# Editing a nanobody against a Natranaeroarchaeum DUF7344 protein

The site on this DUF7344 domain-containing protein from Natranaeroarchaeum posed a problem of mixed chemistry. Arginines and a lysine shared its helices and loops with acidic residues, a histidine and a few nonpolar side chains. A binder covering such a surface has to compensate for the water it strips from charged groups.

Target sequence: MGTHGRPASTERRSLTSGSGKRTSEIIRLLAPRRRQRLVAILEKRPATIDRHVVARTLVTEESDTNVPGSAAVQRVEIDLHHNHLPALDEAGVVQYDPERGTVQLRDTSQVKRVLAMVDRQRGYSSGL

Starting nanobody: EVQLVESGGGLVQAGGSLRLSCVASGITIGNHIMAWYRQPPGNERDWVATIYPDGTYYADSVKGRFTVSRDNAKNTLYLQMNSLEPEDTATYYCWDDTSLIWGQGTLVTVSS

Co-folded model of the target and the binder:
Amino acid sequence: MGTHGRPASTERRSLTSGSGKRTSEIIRLLAPRRRQRLVAILEKRPATIDRHVVARTLVTEESDTNVPGSAAVQRVEIDLHHNHLPALDEAGVVQYDPERGTVQLRDTSQVKRVLAMVDRQRGYSSGL
Amino acid sequence: EVQLVESGGGLVQAGGSLRLSCVASGITIGNHIMAWYRQPPGNERDWVATIYPDGTYYADSVKGRFTVSRDNAKNTLYLQMNSLEPEDTATYYCWDDTSLIWGQGTLVTVSS
């Protein structure tokens, strides 16, 4: 034991209870607007959801359109797969299965607290 | 009252076929994003197939064997399941992603 140092960032969630220490890190991970919208989409859907549905919903919301173009959806889906979903999965915010192309918001007290904090900050900052 | 009611489940031998129906009432589903999910015994719900107004999308495990479709005149979503395997045994649920509404489920049992 003892020599399990992580040479890169990371893997705190399996070794320790990162819950309290990682709340500020999770809030920072949710700074990108796309990640906030992604989590809001998942929050309304308690079941495991297809990554493509998430991508299509994001394009609809970000472009304010009812008819998202297939190229735009594909670009967002690639971005979700390579960037957002792995980061959120590593942080314990979502459970992401890249082979099935499915994602689910984790139902933990830490995730619920972080989402409540993000919602208050967004409402506070929108002000108008 | 808005409802989705699934039917068509039952016991079938491996290699067989079933068609599931999901009848919507209280809403019109013709332009909705609709999906089928399934929950194997003792497991979480897994995504099966999604239908958009302009296309369909399938989980790899059912691709080529299952077909999702809808009949707007009957306000009904369908899942045609062919070449059924024992691992397809599950309760199948209809989901309206546009309205965020689940159906009640219909049980499919595939015996070897």

All structures and outcomes were computed rather than measured, with each edit's effect judged from how a structure prediction model scored the interface. Numbering is sequential along each chain, not by an antibody scheme, and residues are the binder's unless marked as the target's.

In the starting model, D54 in CDR2 and D97 in CDR3 formed salt bridges with target R56 and R45, respectively. Y52, Y57 and L100 added packing, while Y37, W47 and W102 supplied framework contacts. Each variant was built on and compared with the best design so far, called the parent sequence.

## A59M

A59M in CDR2 was predicted to be beneficial and was carried forward. Alanine had made no consistent contact, whereas the longer methionine just reached target R100. So light a contact did not fully explain the gain.

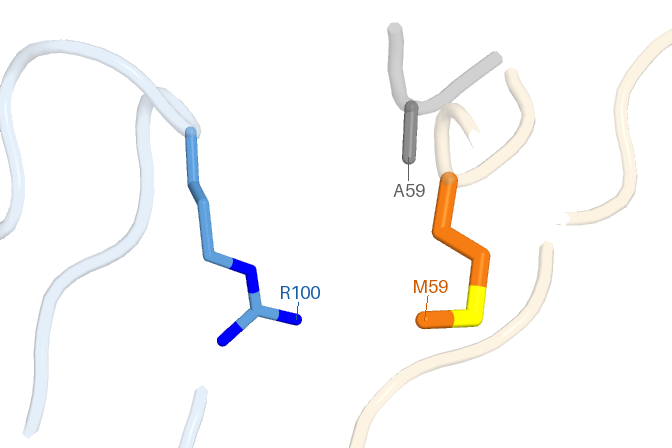
A59M is shown near target R100, with the old side chain gray, the new one orange and the target blue. Only one of the repeated predictions is pictured each time, with dashes for its possible hydrogen bonds; a bond that most other predictions lack is treated as absent in the text.

## Y57Q

Y57Q gave a far better predicted binder and became the parent sequence. This CDR2 tyrosine had rested against target H52, while glutamine only grazed target D50. Nearby, however, T50 and Y52 both gained hydrogen bonds to target D50. Removing the bulky ring may have let the loop settle around that carboxylate.

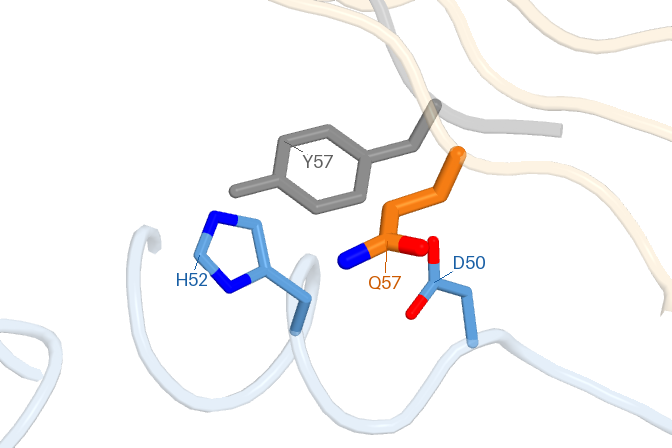
Y57Q is shown with target D50 and H52.

## Q57H/S99N

Q57H/S99N was superior by the score, and both edits were kept. H57 lay against target D50 and hydrogen-bonded to it, replacing glutamine's marginal contact. Position 99 in CDR3 had no stable partner before or after. Packing was lost between Y52 and target V53, and between W95 and target P46. Histidine seemed the likelier contributor, but no variant separated the edits.

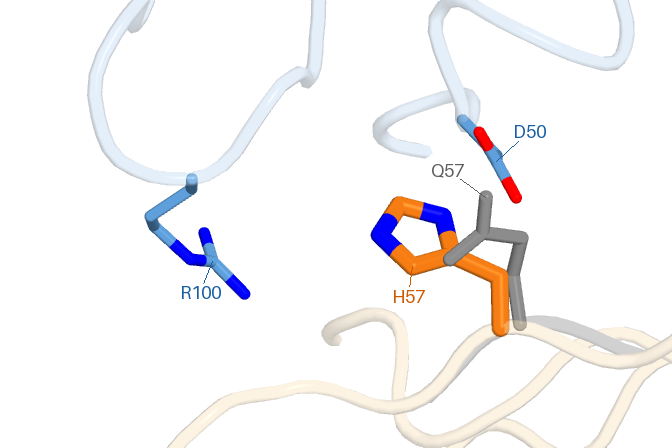
Q57H is shown with target D50 and R100.

## Y52E/D54G/L100H

Y52E/D54G/L100H was predicted to bind far worse and was discarded. In the parent sequence, Y52 had contacted target D50, H52 and R56, D54 had paired with target R56, and L100 had lain against target K44 and R45. The variant could not be placed reliably, leaving its contacts and the responsible edit unknown.

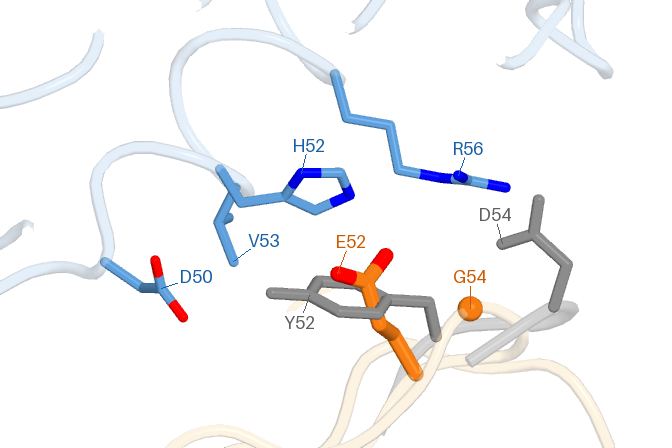
Y52E/D54G is shown with target D50, H52, V53 and R56.

## Y52D

Y52D alone was predicted to be deleterious. Aspartate still met target R56 but lost tyrosine's packing against target H52 and its hydrogen bond to target D50. H57 also traded its contacts with target D50 for packing against target H52. A short acid probably covered this helix poorly and may have been repelled by the target's aspartate.

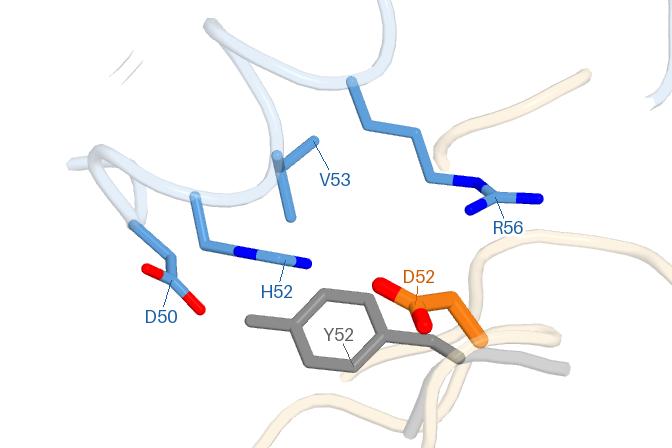
Y52D is shown among target D50, H52, V53 and R56.

## H57Y/M59F/L100V

H57Y/M59F/L100V was far inferior by the score. It replaced the histidine bonded to target D50, the methionine near target R100 and the leucine against target K44 and R45. No trustworthy binding geometry emerged. The result agreed with the earlier gain from removing Y57, although any of the edits could have contributed.

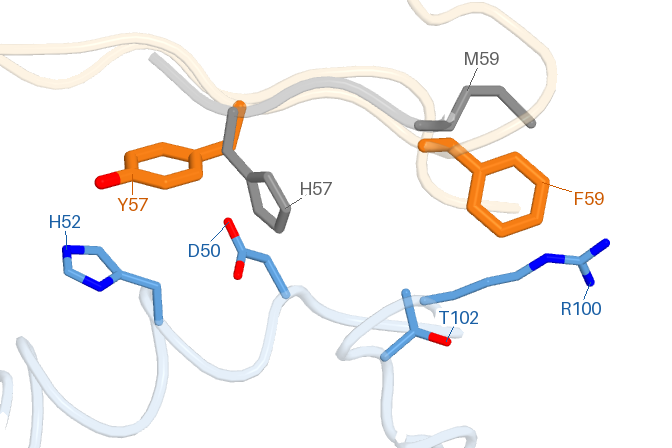
H57Y/M59F is shown with target D50, H52, R100 and T102.

## D54E/D97T/L100Y

D54E/D97T/L100Y made a much poorer predicted binder. The edits lengthened the acid facing target R56, removed the charge facing target R45 and put a ring in place of the leucine beside target K44. The modelled complex was too uncertain to show which change mattered.

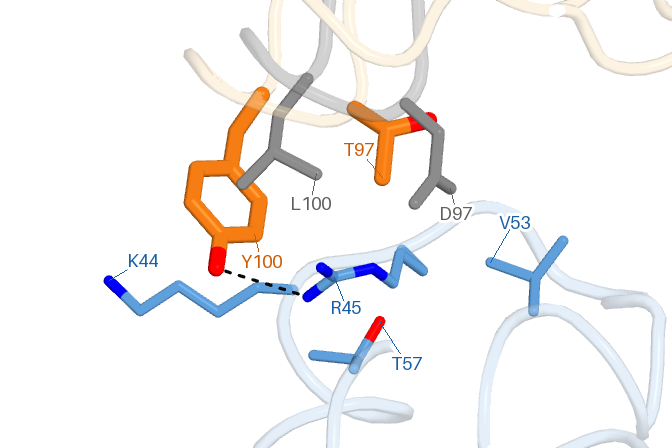
D97T/L100Y is shown with target K44, R45, V53 and T57.

## I33V/Y52F/T98N

I33V/Y52F/T98N was predicted to bind better and became the parent sequence. Lacking the hydroxyl, F52 gave up the hydrogen bond to target D50 but packed against target V53 as well as H52 and R56. In CDR1, I33 had packed against target V53, whereas the smaller valine only brushed target V53 and R56. Position 98 in CDR3 still made no lasting contact.

Elsewhere, Y37 gained packing with target P46, and W95 with target R45 and P46, while Y37 and W102 lost it with target A47. The ring at position 52 appeared to matter more than its hydroxyl, though the gain could not be assigned to one edit.

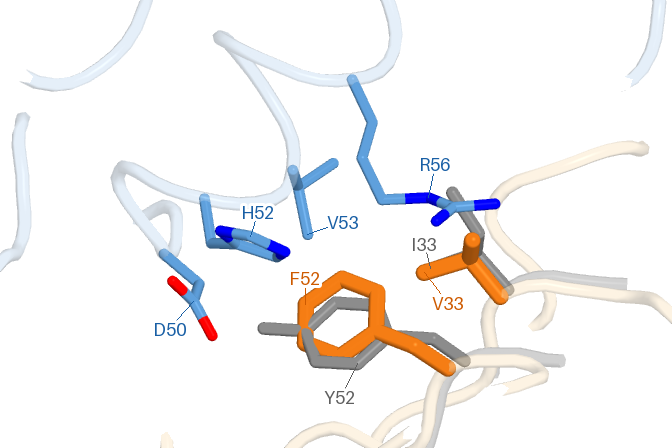
I33V/Y52F is shown with target D50, H52, V53 and R56.

## T50R/P53Q/D54L

T50R/P53Q/D54L was predicted to be strongly deleterious. These CDR2 edits removed the hydroxyl bonded to target D50, a proline grazing target R56 and the acid paired with that arginine. Added bulk and a more positive loop may have suited the site poorly, but there was no dependable model in which to check this.

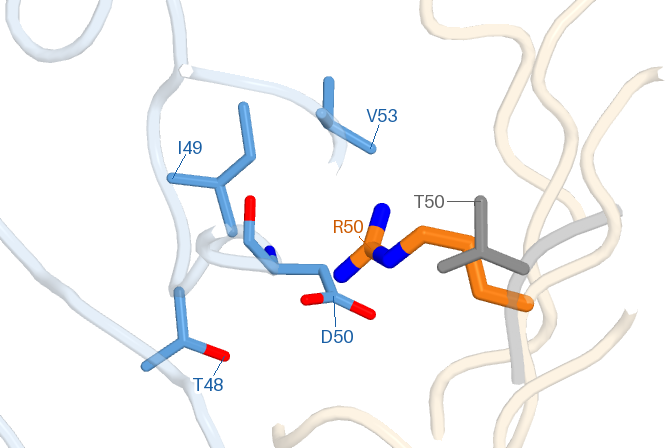
T50R is shown with target T48, I49, D50 and V53.

## F52Q/H57S

F52Q/H57S was predicted to bind far worse. Glutamine only skimmed target H52, V53 and R56, where phenylalanine had packed. Serine kept a hydrogen bond to target D50 but lost histidine's contact with target H52. The T50 bond to target D50 and a salt bridge from framework D46 to target R100 also disappeared. Losing both rings probably loosened the wider interface.

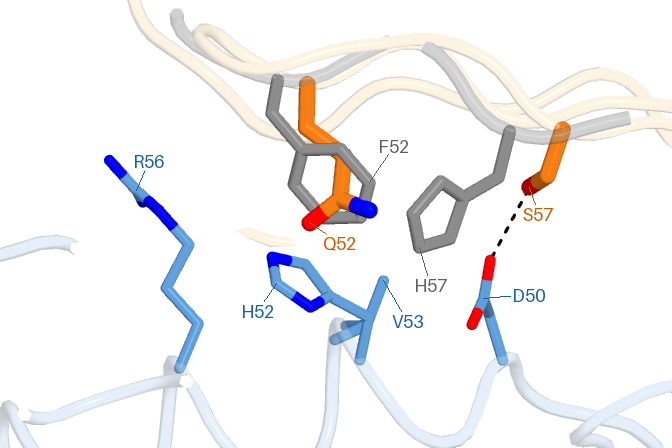
F52Q/H57S is shown with target D50, H52, V53 and R56.

## D97N/L100D

D97N/L100D was far inferior by the score. In CDR3, it neutralized the salt-bridge partner of target R45 and replaced the leucine against target K44 and R45 with a short acid. No reliable arrangement was found, but moving the negative charge apparently could not make up for those interactions.

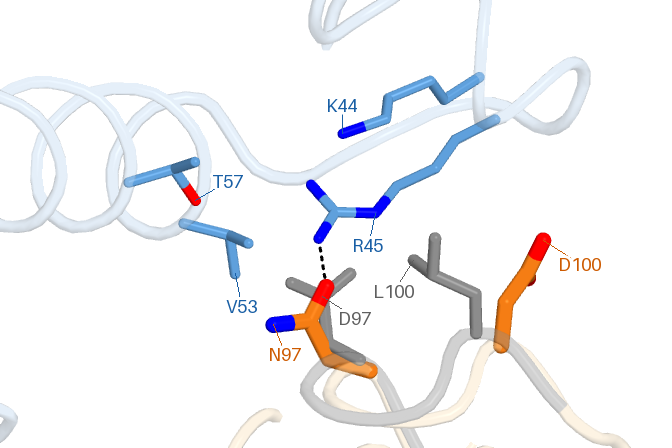
D97N/L100D is shown with target K44, R45, V53 and T57.

## V33S/P53Y

V33S/P53Y gave a poorer predicted binder. Serine lost valine's faint contact with target V53, although D97 gained packing there. Tyrosine, like proline before it, merely brushed target R56. These small contact changes did not clearly explain the decline.

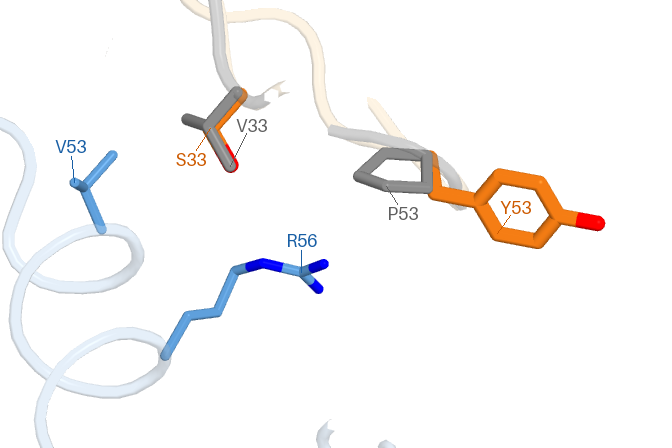
V33S/P53Y is shown beside target V53 and R56.

## T50H/D97Q/L100E

T50H/D97Q/L100E was predicted to bind much worse. H50 packed against target V53 instead of bonding to target D50. Q97 held target R45 through a hydrogen bond in place of the salt bridge, and E100 retained packing only with target K44. Y37 and W95 also lost their packing with target P46. The replacement contacts seemed poor substitutes, though their individual costs were unresolved.

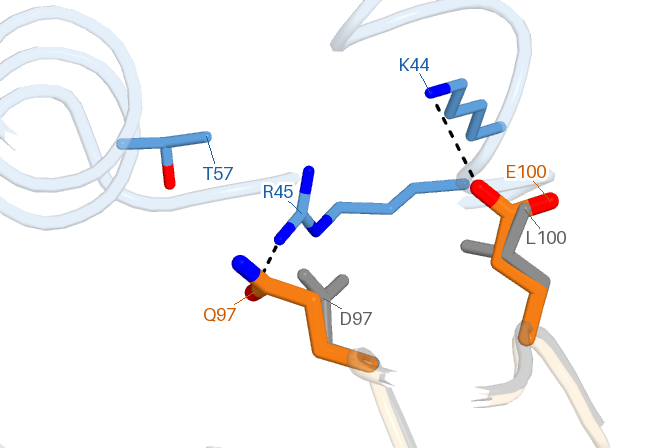
D97Q/L100E is shown with target K44, R45 and T57, with the old binder overlaid on the new pose.

## L100S

L100S alone was predicted to be deleterious. Leucine had packed against target K44 and R45, whereas serine scarcely reached the lysine. Lysine and arginine carry their charges on hydrocarbon stems, which leucine probably covered better than a small polar residue could.

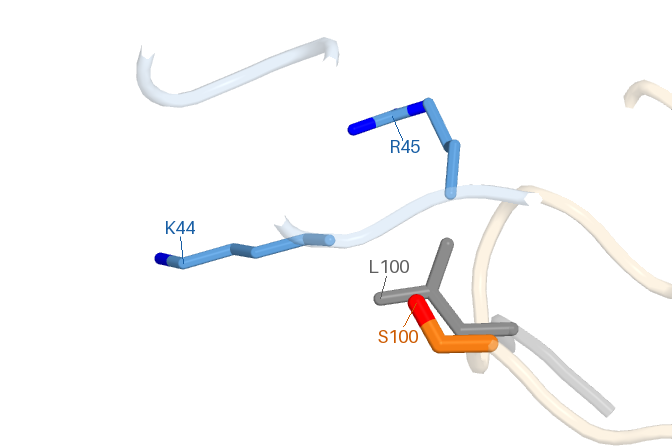
L100S is shown beside target K44 and R45.

## H57K

H57K was inferior by the score. Lysine formed a salt bridge with target D50, histidine's hydrogen-bond partner, but lost the packing against target H52 and came close to positively charged target R51. Repulsion and lost packing may together have outweighed the new ion pair.

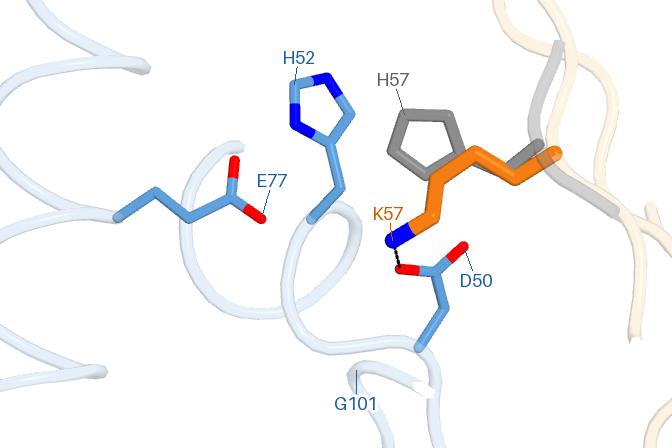
H57K is shown with target D50, H52, E77 and G101.

## T50S/F52Q

T50S/F52Q was a far poorer predicted binder. Serine retained a hydroxyl yet lost the hydrogen bond to target D50, as did H57. Q52 packed against target H52 and R56 but no longer against target V53, which V33 picked up. Threonine's methyl group and the phenyl ring may both have helped position CDR2.

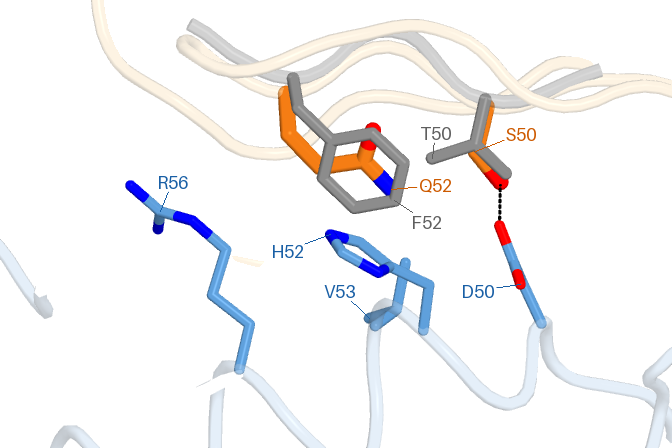
T50S/F52Q is shown with target D50, H52, V53 and R56.

## F52E

F52E alone was predicted to be strongly deleterious. Glutamate gained a hydrogen bond to target H52 and a salt bridge with target R56, but lost the ring's packing against target V53, where V33 now packed. H57 also lost its bond to target D50, and D97 its packing against target R45. The new polar contacts probably did not repay the cost of dehydrating a carboxylate and losing the ring.

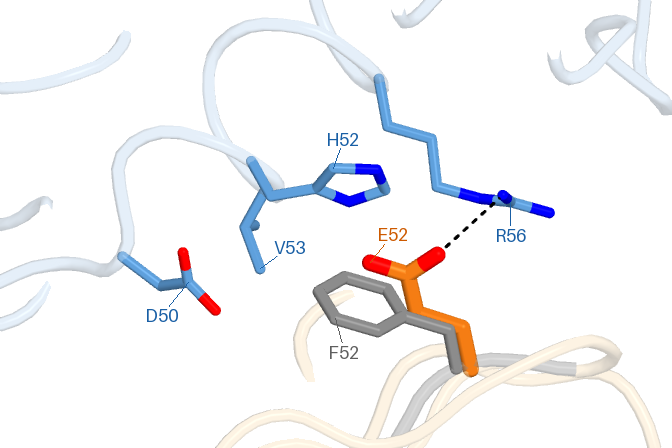
F52E is shown among target D50, H52, V53 and R56.

## The resulting design: I33V/Y52F/Y57H/A59M/T98N/S99N

The best design was the parent sequence established by I33V/Y52F/T98N. It had a confidently modelled interface and was predicted to bind far better than the starting nanobody.

Final sequence: EVQLVESGGGLVQAGGSLRLSCVASGITIGNHVMAWYRQPPGNERDWVATIFPDGTHYMDSVKGRFTVSRDNAKNTLYLQMNSLEPEDTATYYCWDDNNLIWGQGTLVTVSS

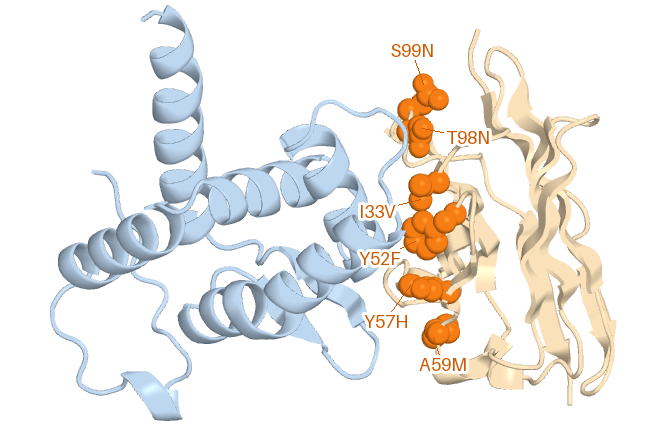
The final complex is shown with the target pale blue, the binder pale orange and side chains differing from the start as orange spheres.

In CDR2, the predictions favored an aromatic ring at position 52 against target H52, V53 and R56, with T50 and H57 hydrogen-bonding to target D50. In CDR3, they favored leucine at position 100 against target K44 and R45. The best design also retained D54 and D97 opposite target R56 and R45, although neither acid, nor T50, was edited alone. Y37, W95 and W102 surrounded target P46, W47 lay against target D50 and T102, and D46 paired with target R100, but these positions were never varied.

The predictions disfavored acids or glutamine at position 52, tyrosine or lysine at 57, and serine at 100, and every combination that replaced L100 fared far worse. Despite the site's many charges, they favored preserving nonpolar packing and the hydrogen bonds around target D50 over trading them for another salt bridge.